# A minibinder against an inosine/uridine-preferring nucleoside hydrolase domain

The target was an inosine/uridine-preferring nucleoside hydrolase domain-containing protein from Bacillaceae.

Target sequence: MKLLIFCDPGIDDAVALIYALLHPEIEVLGLVCSYGNVDKITAANNAAHILKMAGRLDIPIFNGAEMPVSGELANYYPEIHGQDGIGPIKVKKGSWNLRIRNLGEVFEIIKRNKDLVIADLGRSTTLAACFLLNRKVMGEVKELHIMGGAFMVPGNVTPVAEANFFGDPTSANLLLAHGKKVYLTPLNVTQKAIITSDYAEALEYYTKNKFKEMYIPIINYYAKAYSKLMPGIEGAPFHDLLTVYSAAHPDRMQYLAKNVHVVVEGKTRGKSFADFRHMEEDSESKHYIALGFDYEHFLQEVFQVLTRPL

Starting minibinder sequence: MSVVERMAEEIAEDLGKKDDPSAIDKVKTILENLFGEDADEVLEEYKEYAEEDLRDVLEEIVR

Predicted starting complex, target first:
């Protein structure tokens, strides 16, 4: 699978990137770095750090948006992701000869790579901008896998809204309107993608790559943050990791075709909804909502990939 | 005139805000946020495809 990743590396994005880079069936063609969990420059530096550890600085990094399309200031969560966005991991700013490419250069990658898949792990701002800039070339993308939304469960940033859709609901709707085939991996499934501290200890013991010493610090930091938010939780949900996994293993996902909408303003800003008064698929829908996944396969597959030699 | 400046002025005019410098500045800020310091270069290269969809979105946001 040829994959272009839109990300805002926090802890969750970082593990998803590591998974994608180590996966034997995934060819990562580029990273588009935007504001989200951290500011854009921090996101790009975090992405470059992960690429360097993987020996993959050949993968281009593209310049994403700095704030939501509305111009509102973004909220960051250092208590969840750490001061630099990868928990306790310190990333030296500009410690490598990083050249961030302009956003328009992604279209050459898309044109040269048939059946290219996009994963968007952050706010929809930059991916929506790509559709607004060149919808003809974006129409050549095979499918989109989006971490976003919450269906029939509470939100995480408000009582009803998921953080990515809340951050830029206008862009989320643009993405949903223009996307040819859109797979959503929302909170109702991602909150079940729990990775524990014990799992992180097993990862370190069996890992045969340069990420070996990274798993315990970042997973334990994330789990500690979630233990304060959700008392009694053992571990933390890895939303972005499940999203990349779902792109690689669609037969392990349970999808339902439904027309999805996002509320742009008011008390329910960022709320995603579809008509679940019946479980039949909506005719001609381009949106596929994940309702379930094979958790045991997820744990086994992620373990096998994250422990692989480079 | 840059593509960013031209689009900002045209959108403000379409909204009846030709004499409102804050409307023009808002459009310019959004375009620069989306495309960064390369906004003019990016928009100039893809101008034929971008104008209708991007204009509609900017008009809705600025309205």
């Amino acid at each position: 699978m040829k994959l272009l990743i839109f990300c805002d590396p926090g802890i969750d994005d970082a593990v998803a990137l590591i998974y994608a880079l180590l996966h034997p069936e995934i060819e990562v063609l580029g990273l588009v770095c935007s504001y989200g969990n951290v500011d854009k420059i921090t996101a790009a530096n975090n992405a470059a750090h992960i690429l360097k550890m993987a020996g993959r600085l050949d993968i281009p990094i593209f310049n994403g948006a700095e704030m939501p399309v509305s111009g509102e200031l973004a909220n960051y969560y250092p208590e969840i992701h750490g001061q630099d966005g990868i928990g306790p991991i310190k990333v030296k700013k500009g410690s490598w000869n990083l050249r961030i490419r302009n956003l328009g250069e992604v279209f050459e990658i898309i044109k040269r790579n048939k059946d290219l898949v996009i994963a968007d792990l952050g706010r929809s701002t930059t991916l929506a901008a790509c559709f607004l800039l060149n919808r003809k070339v974006m129409g050549e993308v095979k499918e989109l896998h989006i971490m976003g939304g919450a269906f029939m469960v509470p939100g995480n940033v408000t009582p009803v809204a998921e953080a990515n859709f809340f951050g830029d609901p206008t862009s989320a709707n643009l993405l949903l309107a223009h996307g040819k085939k859109v797979y959503l991996t929302p909170l109702n499934v991602t909150q079940k993608a729990i990775i524990t501290s014990d799992y992180a200890e097993a990862l370190e013991y069996y890992t045969k790559n340069k990420f070996k010493e990274m798993y315990i610090p970042i997973i334990n930091y994330y789990a500690k943050a979630y233990s304060k938010l959700m008392p009694g939780i053992e571990g933390a949900p890895f939303h972005d990791l499940l999203t990349v996994y779902s792109a690689a293993h669609p037969d392990r996902m349970q999808y339902l075709a439904k027309n999805v909408h996002v509320v742009v303003e008011g008390k329910t800003r960022g709320k995603s909804f579809a008509d679940f008064r019946h479980m039949e698929e909506d005719s001609e829908s381009k949106h596929y909502i994940a309702l379930g996944f094979d958790y045991e396969h997820f744990l086994q597959e992620v373990f096998q990939v994250l422990t692989r030699p480079l | 005139m840059s593509v960013v400046e031209r689009m900002a002025e045209e959108i403000a005019e379409d909204l009846g805000k030709k004499d409102d410098p804050s409307a023009i500045d808002k459009v310019k800020t959004i375009l620069e946020n989306l495309f960064g310091e390369d906004a003019d270069e990016v928009l100039e290269e893809y101008k034929e495809y971008a104008e209708e969809d991007l204009r509609d979105v900017l008009e809705e946001i600025v309205r």

Every structure and outcome described here came from computation, not from laboratory measurement.

## The third helix and the rest of the bundle

The first mutant, Y46I+I61V, was a poorer predicted binder than the starting design, which served as the initial baseline. In the binder's third helix, Y46 had hydrogen-bonded to the backbone of target G104 and lain against G104, F107, L133 and N134, while I61 had touched target V69. The mutant could not be placed reliably on the target. Both side chains had shrunk, so either may have left a gap.

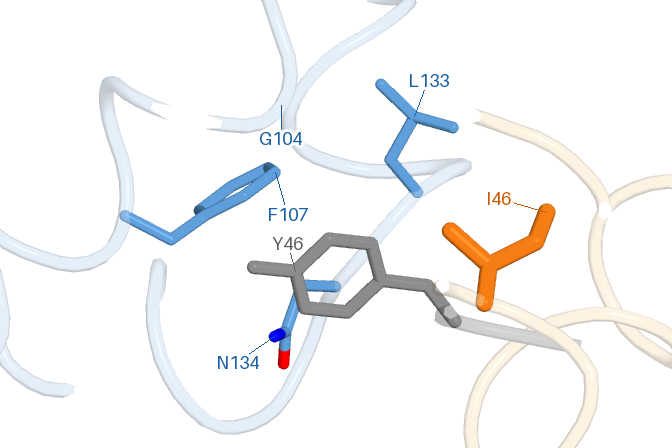
Y46I beside target G104, F107, L133 and N134, with the old side chain gray, the new one orange and target residues blue. Dashes in these pictures mark polar contacts in a single prediction; only those that persist from model to model count as bonds in the text.

Predicted binding was weaker with Y46F+Y49R. F46 stayed against target F107, L133 and N134 but, lacking a hydroxyl, lost the hydrogen bond to G104. One turn along the helix, Y49 had rested on target N134, whereas R49 only grazed L133 and N134. The cost could not be assigned to either mutation alone.

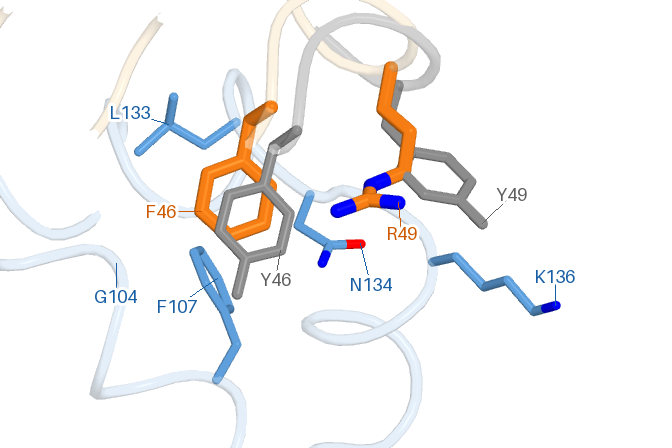
Y46F+Y49R near target G104, F107, L133, N134 and K136.

M7K, in the first helix, was computed to be unfavorable. M7 had made no steady contact with the target, yet the mutant had no dependable binding pose. The contacts offered no explanation, although a charge replacing a hydrophobic side chain might have disturbed the binder's own packing.

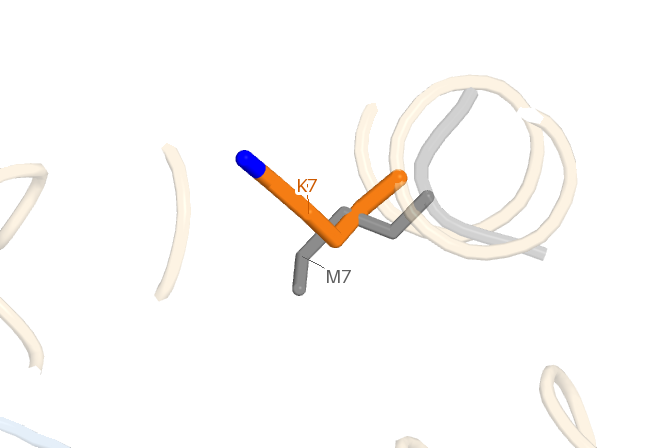
M7K, with no target residue close enough to be drawn.

With Y49E, computed binding went up, and this mutant became the baseline. The glutamate merely brushed target L132, L133 and N134, where tyrosine had packed on N134, and binder N33 gained a backbone-to-backbone hydrogen bond with target E66. A negative charge may have suited a patch bordered by target R135 and K136, though E49 formed no salt bridge.

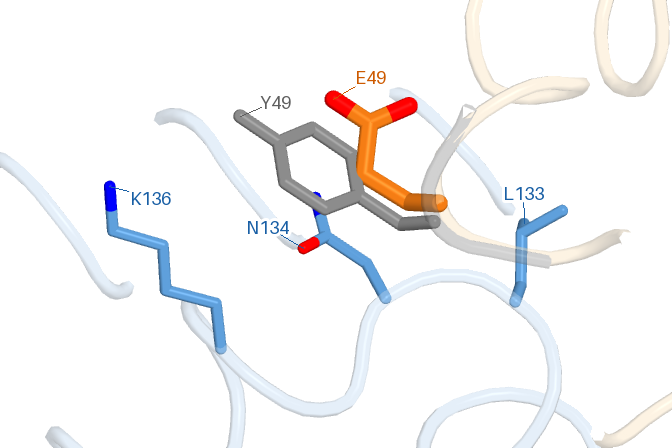
Y49E near target L133, N134 and K136.

V42H+A50K was a much poorer predicted binder and had no credible placement. Both original third-helix residues had packed against target L133, and V42 had also met N102. Larger, more polar side chains plausibly crowded that leucine, but their separate effects were unresolved.

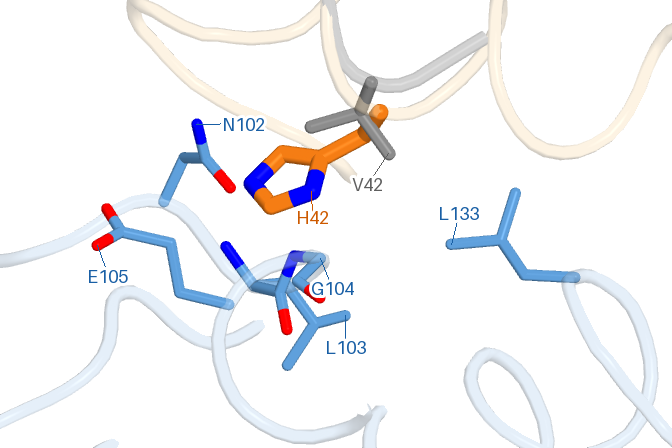
V42H near target N102, L103, G104, E105 and L133, with the mutant laid onto the earlier design's pose.

Computed binding went down for Y46S+E49V. Serine touched only target L133, giving up the tyrosine's hydrogen bond and its packing on G104, F107 and N134. The backbones of binder V49 and A50 formed new hydrogen bonds with target L133 and L132, respectively, but binder N33 lost its backbone-to-backbone bond to E66, F35 left L103 and V42 left N102. The new bonds apparently did not make up for these losses.

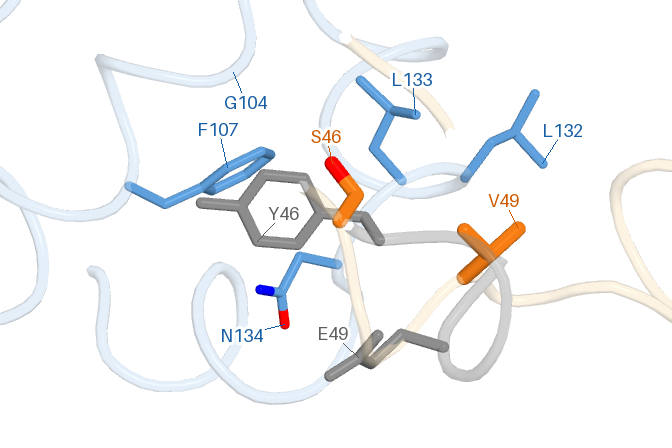
Y46S+E49V near target G104, F107, L132, L133 and N134.

## The second helix and the adjoining loop

The charge reversal E37R, in the loop between the second and third helices, weakened predicted binding. Neither side chain held a steady contact with the target, so direct interactions did not account for the result.

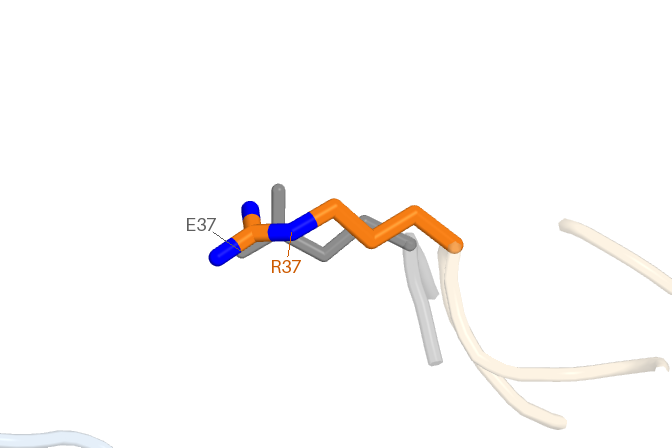
E37R, with no target residue near enough to be shown.

N33L+G36T was computed to be strongly unfavorable, leaving no trustworthy pose. N33, in the second helix, had packed on target M67 and hydrogen-bonded to the backbone of E66 and M67, while loop residue G36 had lightly touched target N63. A leucine side chain cannot hydrogen-bond to exposed backbone, and threonine restricts a turn more than glycine does, so either mutation could have been responsible.

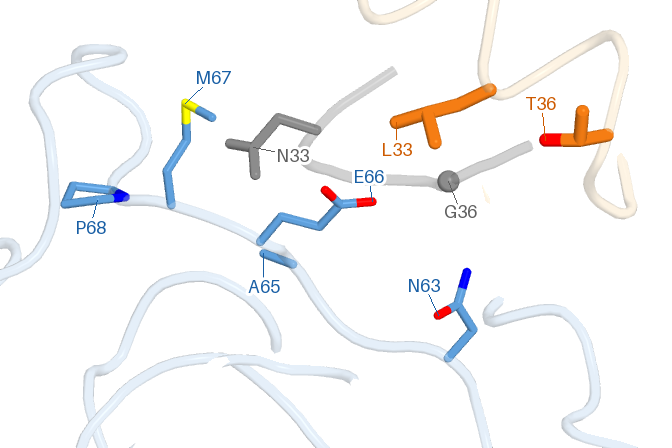
N33L+G36T near target N63, A65, E66, M67 and P68, with the mutant laid onto the earlier design's pose.

Predicted binding was far weaker with F35R, and the complex could no longer be modelled with confidence. F35 had sat against target L103, A129 and L133, all nonpolar. Arginine presumably brought a charge into a patch that could not compensate it, while removing a well-matched ring.

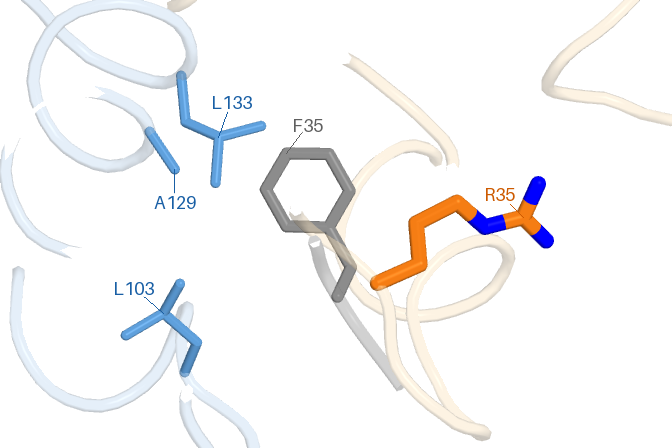
F35R beside target L103, A129 and L133.

Computed binding also went down sharply for G36E+D38N, which lacked a reliable pose. G36 had only skimmed target N63, and D38, at the start of the third helix, had packed on target N102. Both poorly tolerated replacements of G36 were consistent with a turn that needed glycine, but neither was tested alone.

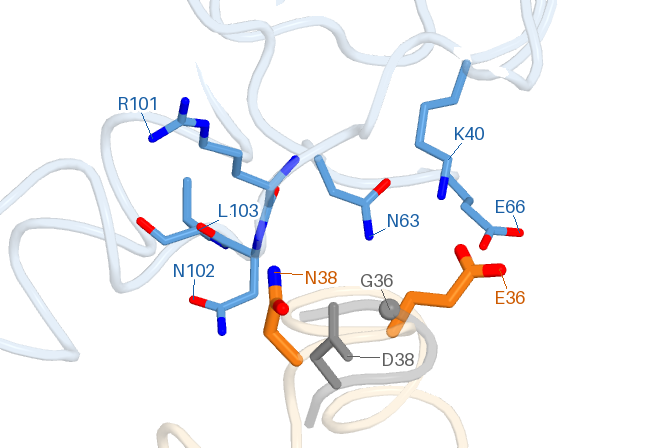
G36E+D38N near target K40, N63, E66, R101, N102 and L103, with the mutant laid onto the earlier design's pose.

L34G made a far poorer predicted binder, with no well-defined position on the target. L34 had packed on target V69. Glycine removed that hydrophobic side chain and, as a weak helix former, may also have loosened the second helix.

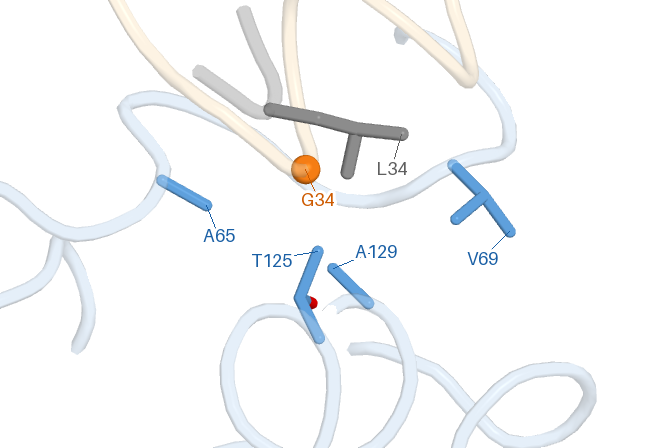
L34G near target A65, V69, T125 and A129.

## The target-facing side of the third helix

Y46R was computed to be very unfavorable, and no convincing complex emerged. The baseline tyrosine had hydrogen-bonded to target G104 and packed on G104, F107 and N134. Arginine can also donate hydrogen bonds, but its flexible, charged side chain was probably a poor substitute for a flat ring beside F107.

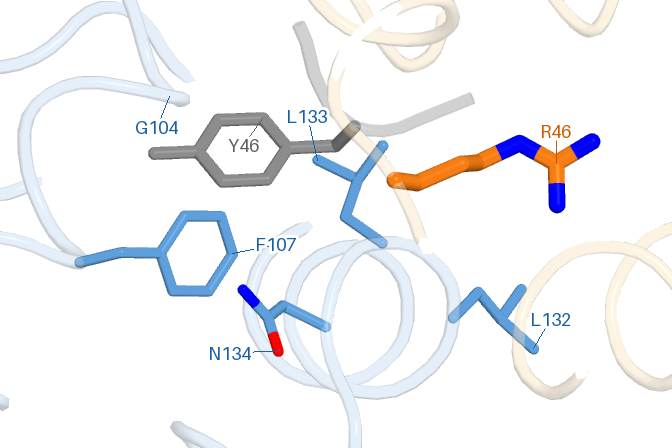
Y46R near target G104, F107, L132, L133 and N134.

Predicted binding was much stronger with Y46F+V57F, which became the baseline while retaining Y49E. F46 kept its packing on target G104 and F107 but lost the hydrogen bond and the N134 contact. V57 had touched target L132 and L174, and the larger F57 reached V69 and T170 as well.

Elsewhere, binder L34 gained contacts with A129 and L132, and N33 gained a hydrogen bond to the V69 backbone while losing its backbone-to-backbone bond to E66. Binder F35 and V42 drew away from L103 and N102, respectively. Fuller coverage of the hydrophobic surface was a plausible explanation, although neither mutation was isolated. The G104 hydrogen bond was evidently dispensable in this combination.

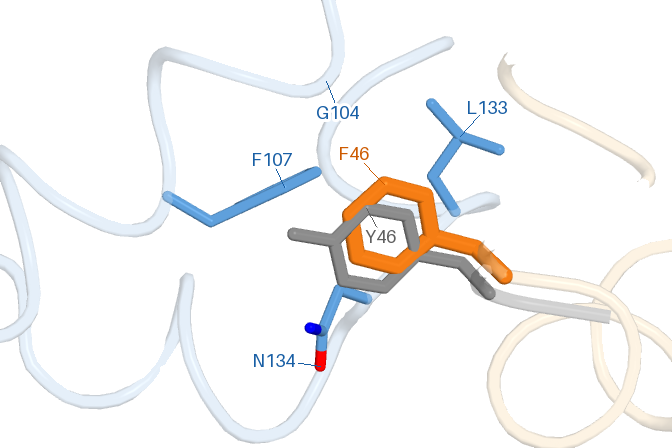
Y46F beside target G104, F107, L133 and N134.

A50S+D53S left computed binding essentially unchanged and was not carried forward. S50 packed on target L133 as alanine had. S53 exchanged the aspartate's salt bridge with target R135 for a hydrogen bond to the same residue and added contact with L132, while binder E37 lost its packing on N63. These trades appeared to balance.

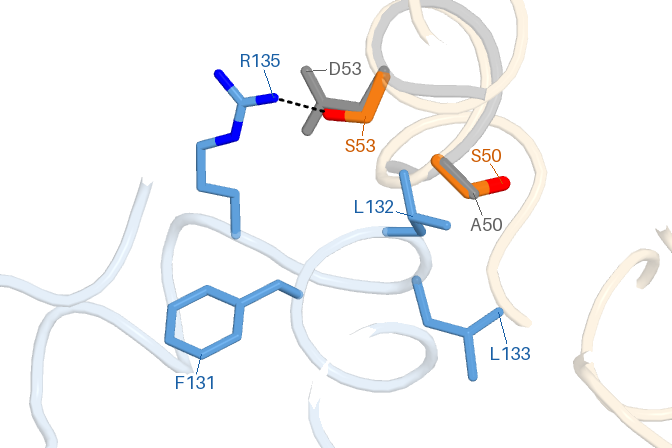
A50S+D53S near target F131, L132, L133 and R135.

The reversion E49Y was a poorer predicted binder than the baseline. E49 had come to pack on target N134, which the tyrosine only grazed. Binder N33 lost its bond to V69, and L34 lost contact with V69 and A129. Binder F35 and V42 returned to L103 and N102, and the backbone bond between N33 and target E66 reappeared. That bond had thus accompanied both a gain and a loss, whereas glutamate was preferred to tyrosine in both backgrounds.

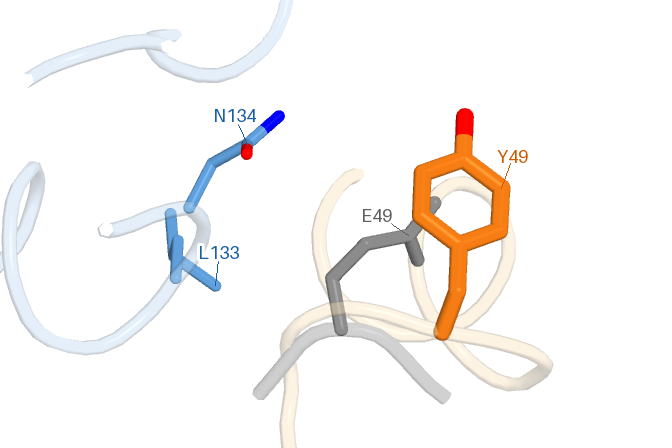
E49Y beside target L133 and N134.

## The interface as a whole

The best design carried Y46F+Y49E+V57F. Its predicted binding was far stronger than that of the starting design, and its interface was modelled with confidence.

Final sequence: MSVVERMAEEIAEDLGKKDDPSAIDKVKTILENLFGEDADEVLEEFKEEAEEDLRDFLEEIVR

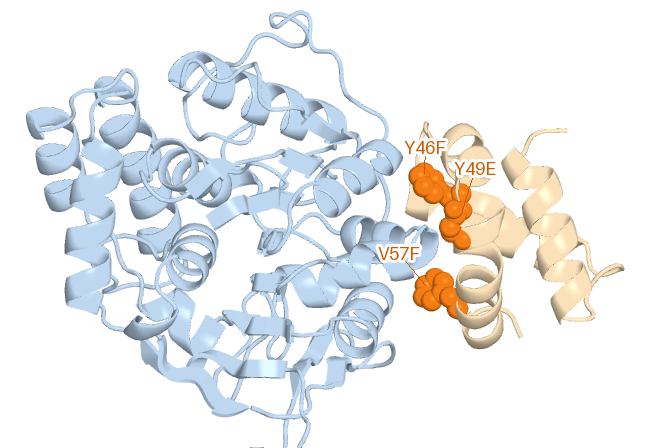
The final complex, with the target pale blue, the binder pale orange and side chains that differ from the start shown as orange spheres.

The predictions favored a hydrophobic center: binder L34, F35 and F57 together covered target V69, A129, L132, L133 and L174, with L54 also on L132. They favored an aromatic ring at binder position 46 against target G104 and F107, and were compatible with compact side chains at positions 42 and 50 against L133.

Around this center, the best-ranked design used polar residues. Binder N33 bonded to the backbone of target P68 and V69, E37 paired with K40, D38 and E41 hydrogen-bonded to N63 and N102, respectively, and E49 lay against N134. D53 paired with target R135, although serines at positions 50 and 53 together served about equally well.

The predictions argued against arginine at binder positions 35, 37 and 46, lysine at 7, glycine at 34 and tyrosine in place of E49. Less certainly, because the mutations came in pairs, they discouraged replacing N33 or G36, putting a small or aliphatic residue at 46, and placing bulky polar side chains at 42 and 50.